The surface covered by the binder was a mostly helical face of an acyl carrier protein from Hyphomicrobiales, on which exposed valine and leucine side chains lay among aspartates and glutamates. The binder was a nanobody (VHH) of 125 residues. All structures and outcomes described here were computed predictions, with no binding experiment behind them. Residues are numbered sequentially along each chain, without an antibody numbering scheme.

The target sequence was: MQASFDSDRVLRWIVVYLAVISGEDSDTIDPDMPLSHFDLDSVDAVEMALQFETTFDRQIGAEFFLAANATVRGLAELIIANAAAHAD

The starting binder sequence was: QVQLVESGGGSVQAGGSLRLSCAASGKTLSDLIVGWFRQAPGKEREGVAALAASRGTAYYADSVKGRFTVSLDNAKNTVYLQMNSLKPEDTALYYCAARDPLTVPGLGTRRIGYWGQGTQVTVSA

Folding the sequences together gives this model.
């Protein structure tokens, strides 16, 4: 659903998604760890973009999920900043 | 099981075009996430393009945006990489790869499950 689209909601979604694909407990994923820890590739990025669209009813460029220099929290912030710039 | 077979590689002069094909057997490509990867000598393998044809979601590396297009022919169960305006830096071994999407939590795998053998693309100045 699209009722809540903010940095905390997006961050929690990213953490849960990464936990599912890595097999880790979501409680062990530190939001300040680098996204590169998960070694996502372009196929992962496309799949994550699809799931994002389903969850938030918003499109996103898959390249966001390949932001290798970002932390998990930083990715959530980039996504929110991008959405604000495009006035969705 | 699932087999991916690339074709269409070859040598071409800069500015030229090639179309790579990746024919699949064992699974329907429209149900998968399909990607093209490349590896140039002395470099790490990189993702070039990816497609989830069921939703039309695609990714292109910045270095190929506007020049490369990924597409799927459902009737032939074949994914294509159309490469236009080729540059010498596009020279690499190109791989087709695919993975089942994560549809059930805890059952999917992040790893690419299916790889082709690769096809060489050489672009001369």

In the starting model, the target helix bearing V43, V46 and L50 ran through the middle of the interface. The binder met it with I33 of CDR1, framework residue F37, and A50, A52, R55, T57 and Y59 of CDR2. From CDR3, R99 and R110 formed salt bridges with target D44, and L102 lay against target I21 and E47. This design was the first running best, and each mutant was made from the running best of the time and compared with it.

The first mutant combined Y59L and P105S. Binder Y59 had rested on target S42, E63 and L66, whereas P105 in CDR3 had no regular partner. Following these changes, the binder was predicted to bind more weakly. It could not be placed on the target with confidence, so the loss of the broad aromatic ring was only a plausible cause.

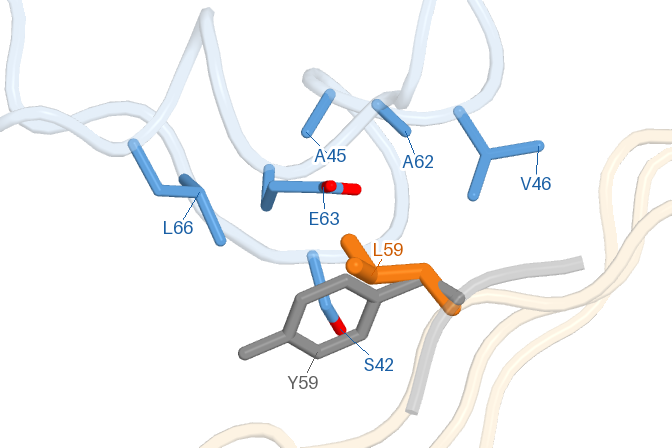
Y59L is shown with the old side chain in gray, the new one in orange and target residues, including S42, E63 and L66, in blue. The close-ups each come from a single predicted structure, whose polar contacts are dashed; only those that persist from model to model count as bonds in the text.

R55Q, Y59R and L102R were made together. Binder R55 had touched target L50 and hydrogen-bonded to T54, Y59 had covered target S42, E63 and L66, and L102 had met target I21 and E47. The predicted outlook for binding was strongly negative. No reliable complex emerged, and with contacts altered in both CDR2 and CDR3, no single change could be blamed.

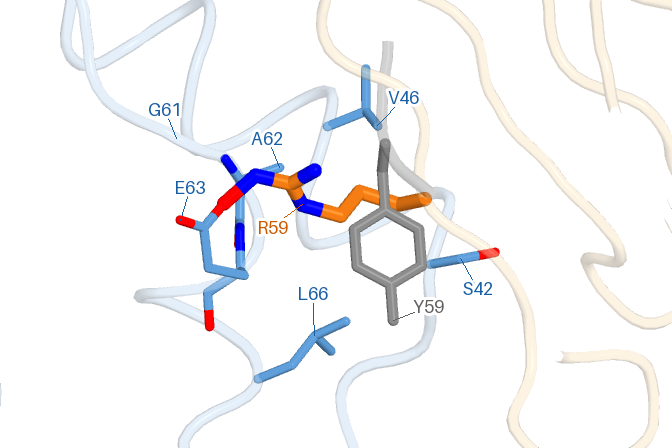
Y59R is shown near target S42, A62, E63 and L66.

Another mutant joined Y59S, R99M and P105D. These replaced the tyrosine over target S42, E63 and L66, the arginine that touched target V43 and paired with D44, and the noncontacting proline. With these changes made, the binder was expected to bind far worse. Its placement was again uncertain, although removing a positive charge and adding a negative one would be a poor match for an acidic surface.

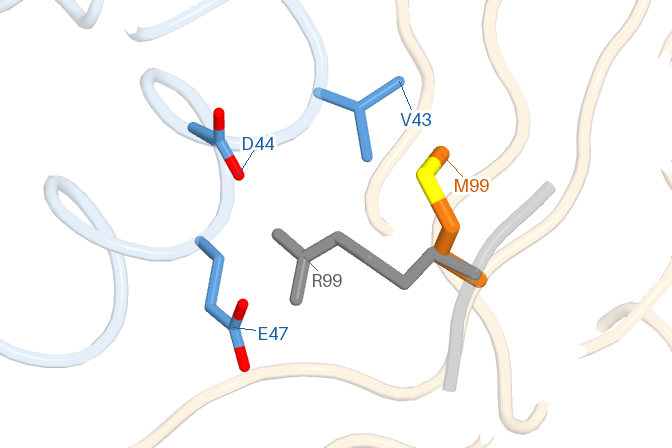
R99M is shown beside target V43, D44 and E47, with the mutant superimposed on the earlier design's pose.

R99Y and L102V altered two CDR3 residues, the first in contact with target V43 and D44 and the second with target I21 and E47. Carrying both, the binder was impaired in predicted binding relative to the running best. No dependable pose was obtained, but tyrosine could not have supplied the arginine's salt bridge, which may have contributed. The starting design remained the running best.

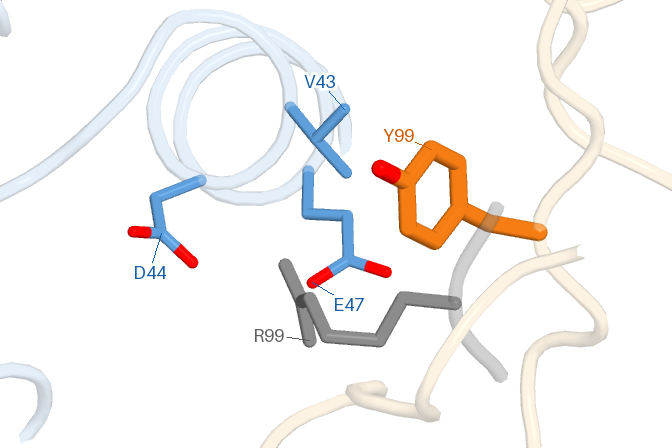
R99Y is shown beside target V43, D44 and E47.

T57I changed a single CDR2 residue, whose threonine had touched only target V46. The mutant was classed as enhancing predicted affinity and became the running best. Isoleucine reached target V46, A49, L50 and E53. It kept the branched shape of threonine while replacing the hydroxyl with a larger hydrocarbon group, and probably covered the nonpolar side of the helix more fully. This apparently outweighed the loss of the contact between binder L102 and target I21, and of the salt bridge between binder R110 and target D44.

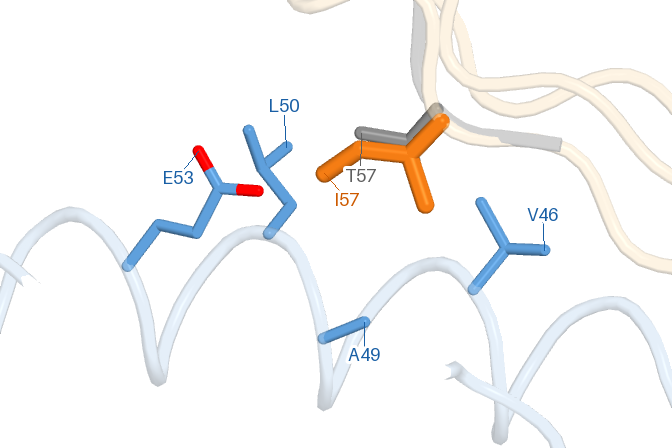
T57I is shown with target V46, A49, L50 and E53.

I57M was paired with L102A. In the running best, I57 lay on target V46, A49, L50 and E53, while L102 touched target V20 and made backbone hydrogen bonds to E47 and Q51. After the two changes, modelled binding was weaker. Methionine touched the same residues as isoleucine, alanine kept only the bond to target E47, and binder I33 and A52 gained contact with target L50. Either the flexibility of methionine or the reduced reach of alanine could have been responsible.

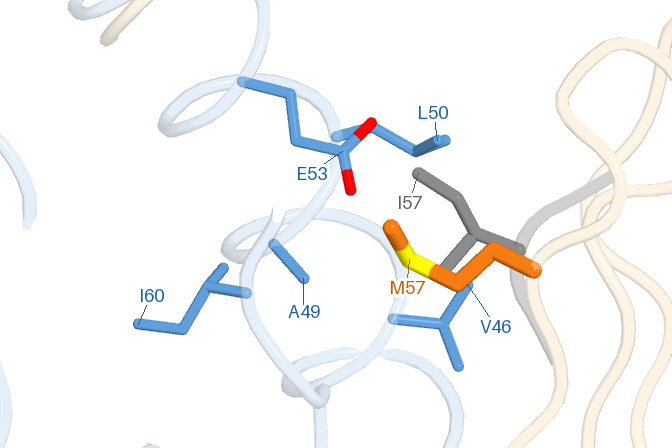
I57M is shown with target V46, A49, L50 and E53.

S30I affected a CDR1 serine that had no persistent contact with the target. The computed outlook for binding was about neutral, and the change was not kept. Isoleucine found no partner either, suggesting that added hydrophobicity was of little use out of the target's reach.

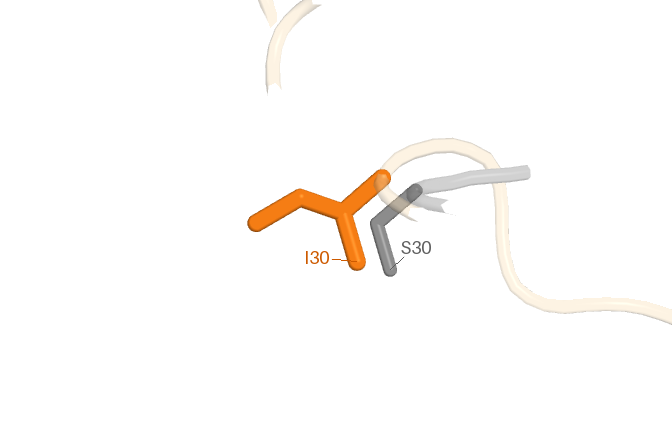
S30I is shown with no target residue near enough to be drawn.

I33V and T109R came next. Binder I33 had sat against target V43, V46 and E47, and T109 in CDR3 against target I21. With both made, the binder was expected to bind about equally well, and the running best stood. Valine retained the partners of isoleucine, while the arginine lay against target S22 and G23. A slightly smaller branched side chain therefore seemed sufficient at position 33.

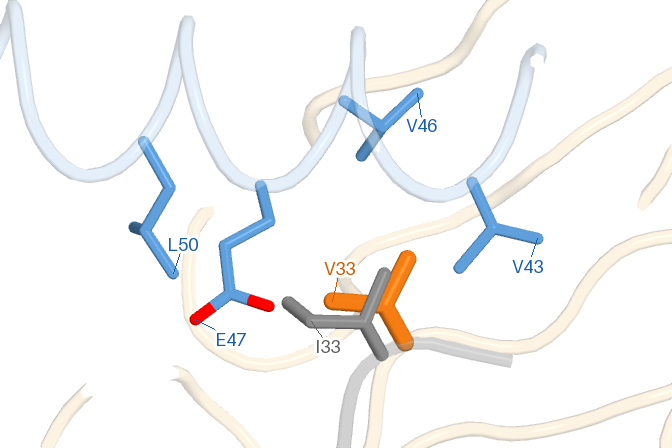
I33V is shown with target V43, V46, E47 and L50.

V34I was combined with R55Q. Binder V34 in CDR1 had only grazed target V43, whereas R55 lay along target L50 and, in this running best, formed a salt bridge with E53. Carrying the pair, the binder fell below the running best in predicted binding. I34 remained marginal, and glutamine kept the contact with target L50 but lost the salt bridge, making the missing charge the likelier cause.

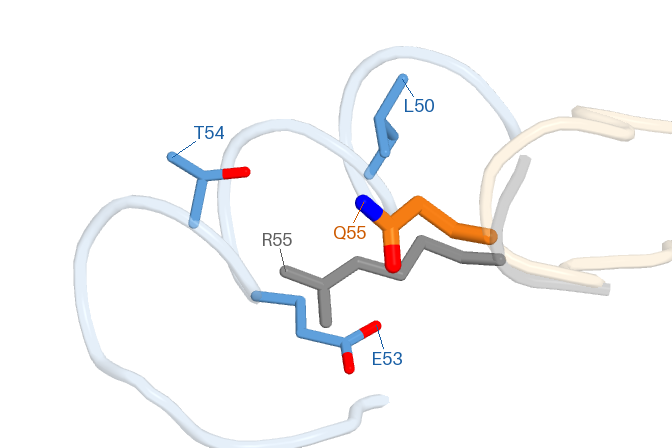
R55Q is shown beside target L50, E53 and T54.

L102Q and G106S both lay in CDR3. The leucine had touched target V20 and bonded through its backbone to E47 and Q51, and the glycine had just brushed V20. This mutant was classed as roughly preserving predicted affinity and was not adopted. Glutamine made no lasting contact and serine stayed at the fringe of target V20, which implied that the leucine's contacts contributed little.

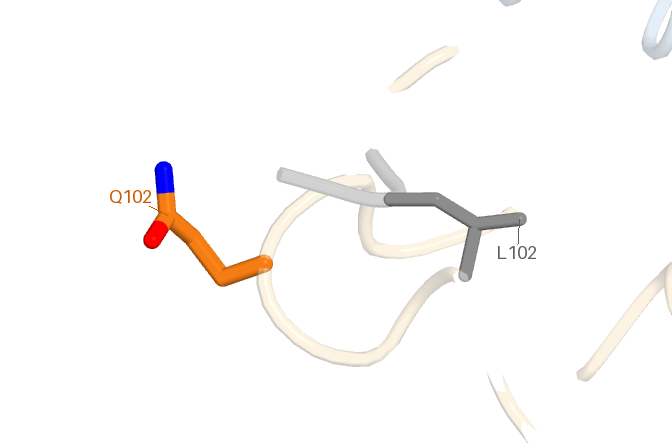
L102Q is shown with the old binder superimposed on the new pose and no target residue near enough to be drawn.

R55N and L107I replaced the arginine that engaged target L50 and E53 and a CDR3 leucine with no stable contact. Following these changes, the binder was predicted to bind less strongly. Asparagine still touched target L50 and hydrogen-bonded to E53, while I107 stayed out of the interface. A neutral hydrogen bond appeared to be an inadequate substitute for the arginine's salt bridge.

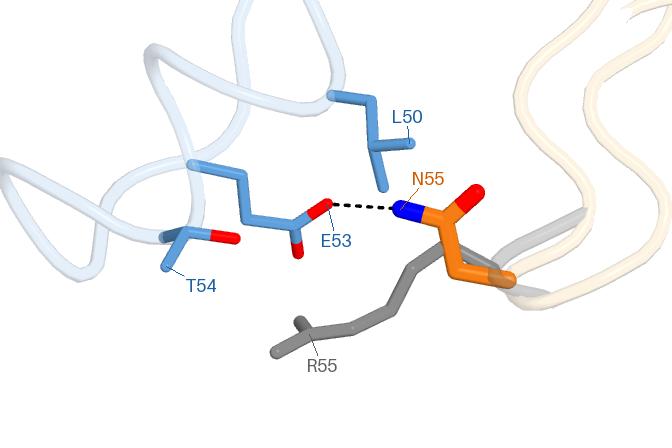
R55N is shown beside target L50, E53 and T54.

R55K, R99N and L102N were introduced together. Binder R55 had paired with target E53, R99 had touched target V43 and bridged both D44 and E47, and L102 had met target V20, E47 and Q51. The predicted outlook for binding was negative. Lysine lay against target L50 and E53 without a salt bridge, N99 made only a hydrogen bond to target E47, and N102 disengaged. Binder P101 gained contact with target E47 and L50, and binder R110 paired with target D44, but these gains apparently did not offset the lost arginine interactions.

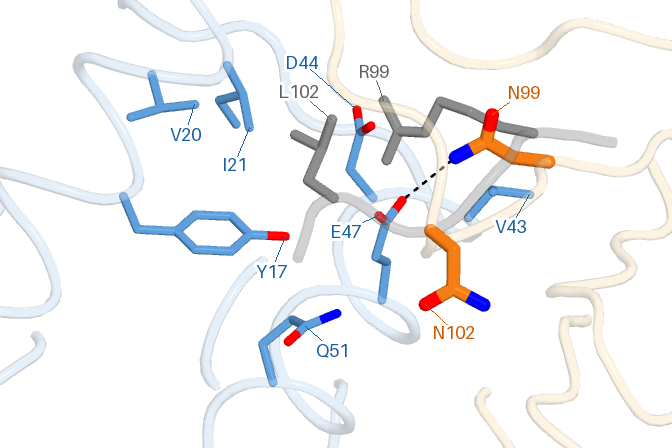
R99N and L102N are shown among target residues including V20, V43, D44 and E47.

P101I and G113Y changed two CDR3 residues, a proline that scarcely reached target E47 and a glycine with no consistent contact. With both made, the binder was expected to bind better, and this mutant became the running best. I101 rested on target L50, while Y113 lay against target V43 and hydrogen-bonded to D41. Binder R111 also gained contact with target I21 and the backbone of D39. The larger side chains probably extended coverage toward both ends of the central patch, although their contributions were not separated.

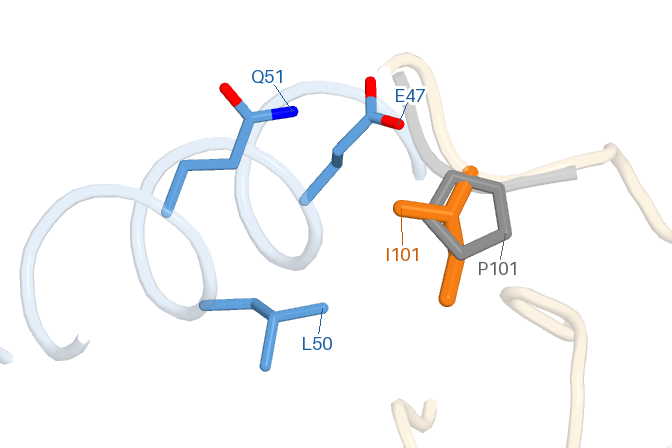
P101I is shown with target E47, L50 and Q51.

R99L was made alone, at the arginine that touched target V43 and formed salt bridges with D44 and E47. Carrying it, the binder was impaired in modelled binding relative to the running best. Leucine preserved the contact with V43 but neither salt bridge. Nearby, binder I101 shifted from target L50 to E47, L102 lost its contact with target Y17 and its backbone bond to E47, and Y113 gained a hydrogen bond to target D44. This isolated change suggested that position 99 needed to complement the two carboxylates, which nonpolar contact could not do.

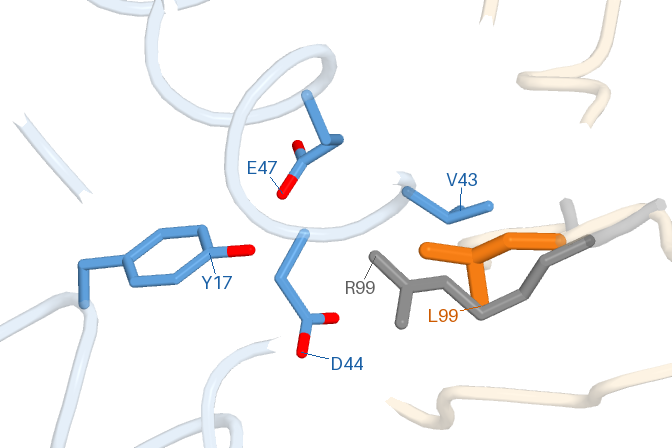
R99L is shown with target Y17, V43, D44 and E47.

R55M and Y113R replaced the arginine at target L50 and E53 and the tyrosine at target D41 and V43. The mutant was classed as lowering predicted affinity. Methionine touched target L50 and E53 without pairing charges, and R113 formed salt bridges with target D41 and D44 but left V43. Binder R111 also lost its hold on target I21 and D39. New salt bridges at one end of the site thus seemed unable to repay the combined losses.

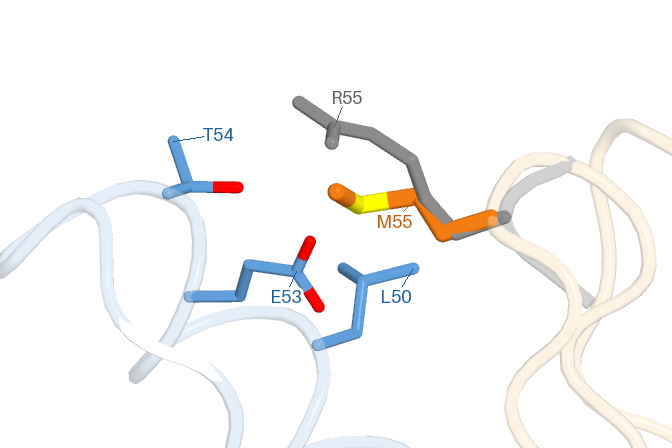
R55M is shown beside target L50, E53 and T54.

I33T was combined with R111E. Binder I33 had covered target V43, V46 and E47, while R111 had touched target I21, bonded to the backbone of F38 and D39, and paired with D44. After these changes, the binder was predicted to bind much more weakly. Threonine kept target V43 and V46 and hydrogen-bonded to E47, but the glutamate placed a negative charge close to target D44. Binder I101 and L102 lost contacts, though A52, I57 and R99 gained some. Charge repulsion was a likely cause, possibly compounded by a polar group in the nonpolar center.

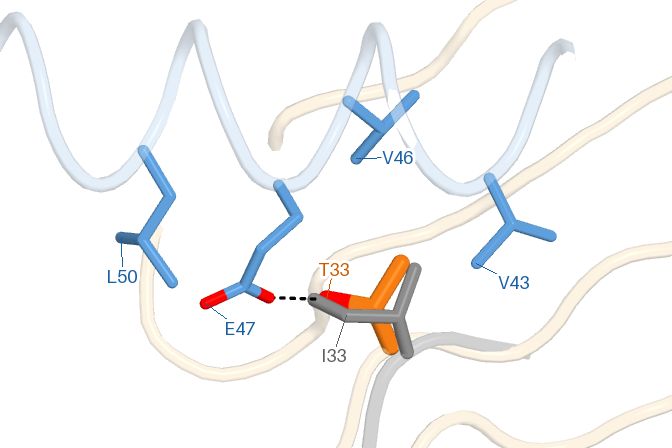
I33T is shown with target V43, V46, E47 and L50.

A52L, A58T and T109G altered residues with only glancing contacts: A52 with target V46 and L50, A58 (also in CDR2) with target V46 and A62, and T109 with target V20. The computed outlook for binding was positive, and all three were carried into the running best. L52 settled against target L50, while T58 and G109 remained peripheral. Binder Y59 gained contact with target A62, and the backbone of framework Y60 bonded to target E63, although binder A50 lost target V46 and L102 lost target Y17. Fuller coverage of L50 and a closer fit around CDR2 may have explained the gain, but no change was tested alone.

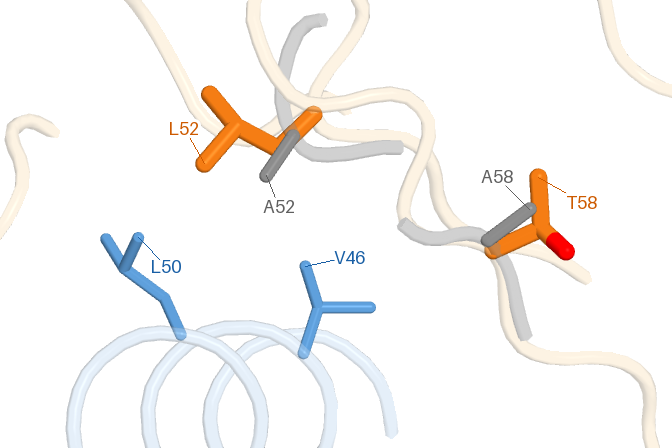
A52L and A58T are shown with target V46 and L50.

L102N and Y113I replaced the leucine on target V20 and E47 and the tyrosine on target D41 and V43. Carrying both, the binder was essentially unchanged in predicted binding, and the running best was retained. N102 had no stable partner, and I113 kept target V43 without the hydrogen bond to D41. Binder R110 engaged target I21, F38 and D44, while binder A50, Y60 and R111 lost contacts. The tyrosine's hydrogen bond seemed dispensable, at least with V43 still covered and R110 engaged.

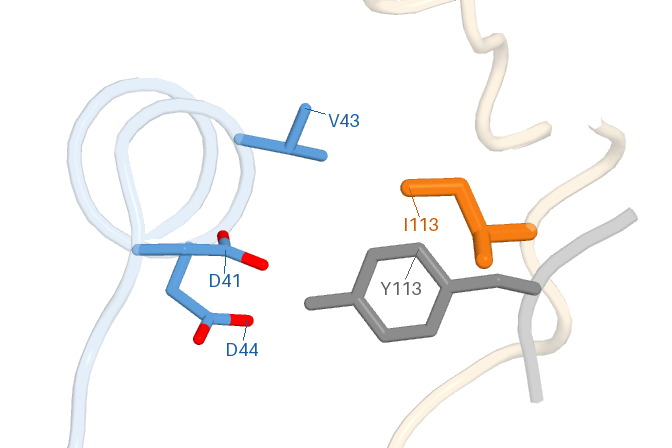
Y113I is shown with target D41, V43 and D44.

L102A was paired with R111Q. The leucine had touched target V20 and E47, and the arginine had touched target I21, bonded to the backbone of D39 and paired with D44. With these changes made, the binder was expected to bind about as well as before, and neither was kept. Alanine retained the backbone bond to target E47, and glutamine made no regular contact. Binder R110 instead met target D44 and the backbone of F38 and D39. This apparent compensation, with the absence of repulsion, may explain why glutamine was tolerated at position 111 when the mutant containing glutamate fared so poorly.

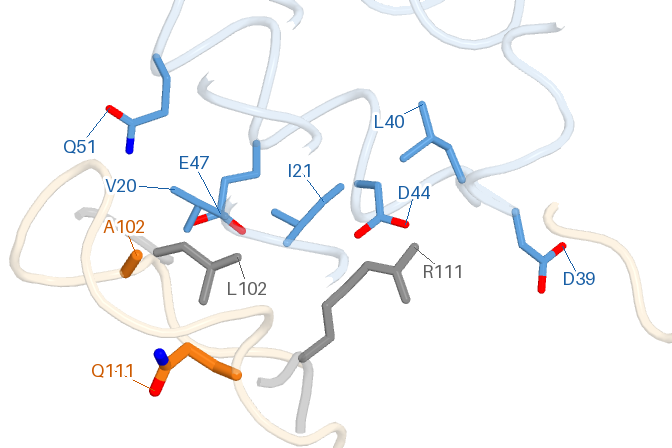
L102A and R111Q are shown among target residues including V20, I21, D39, D44 and E47.

The best design overall carried A52L, T57I, A58T, P101I, T109G and G113Y. Its predicted binding was far better than that of the starting design, and its interface was modelled with confidence.

Its sequence was: QVQLVESGGGSVQAGGSLRLSCAASGKTLSDLIVGWFRQAPGKEREGVAALLASRGITYYADSVKGRFTVSLDNAKNTVYLQMNSLKPEDTALYYCAARDILTVPGLGGRRIYYWGQGTQVTVSA

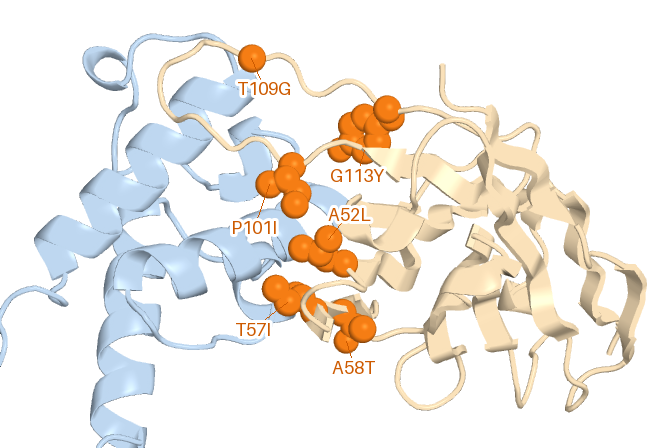
The whole final complex is shown with the target in pale blue, the binder in pale orange and the side chains that differ from the start as orange spheres.

Taken together, the predictions favored a binder that covered target V43, V46 and L50 with nonpolar side chains and met the surrounding carboxylates with arginines. Isoleucine at binder position 57 was the one gain traced to a single change. Leucine at 52, isoleucine at 101 and tyrosine at 113 arrived in favorable combinations. Position 33 accepted isoleucine or valine, and position 113 tyrosine or isoleucine. Binder F37, never varied, and Y59 completed the covering, and every mutant that replaced Y59 fared worse, though always alongside other changes.

Among the charged positions, the predictions most directly favored arginine at binder position 99, facing target D44 and E47. They also favored arginine at 55, lying along target L50 and pairing with E53, where even lysine did not reproduce the salt bridge, although this evidence came only from combined changes. An arginine at either 110 or 111 appeared to serve the edge around target D39 and D44, whereas positions 30 and 102 offered latitude. The changes to avoid, according to the predictions, were removing the arginines at 55 and 99, giving up the aromatic ring at 59 and, most likely, placing an acidic side chain beside target D44.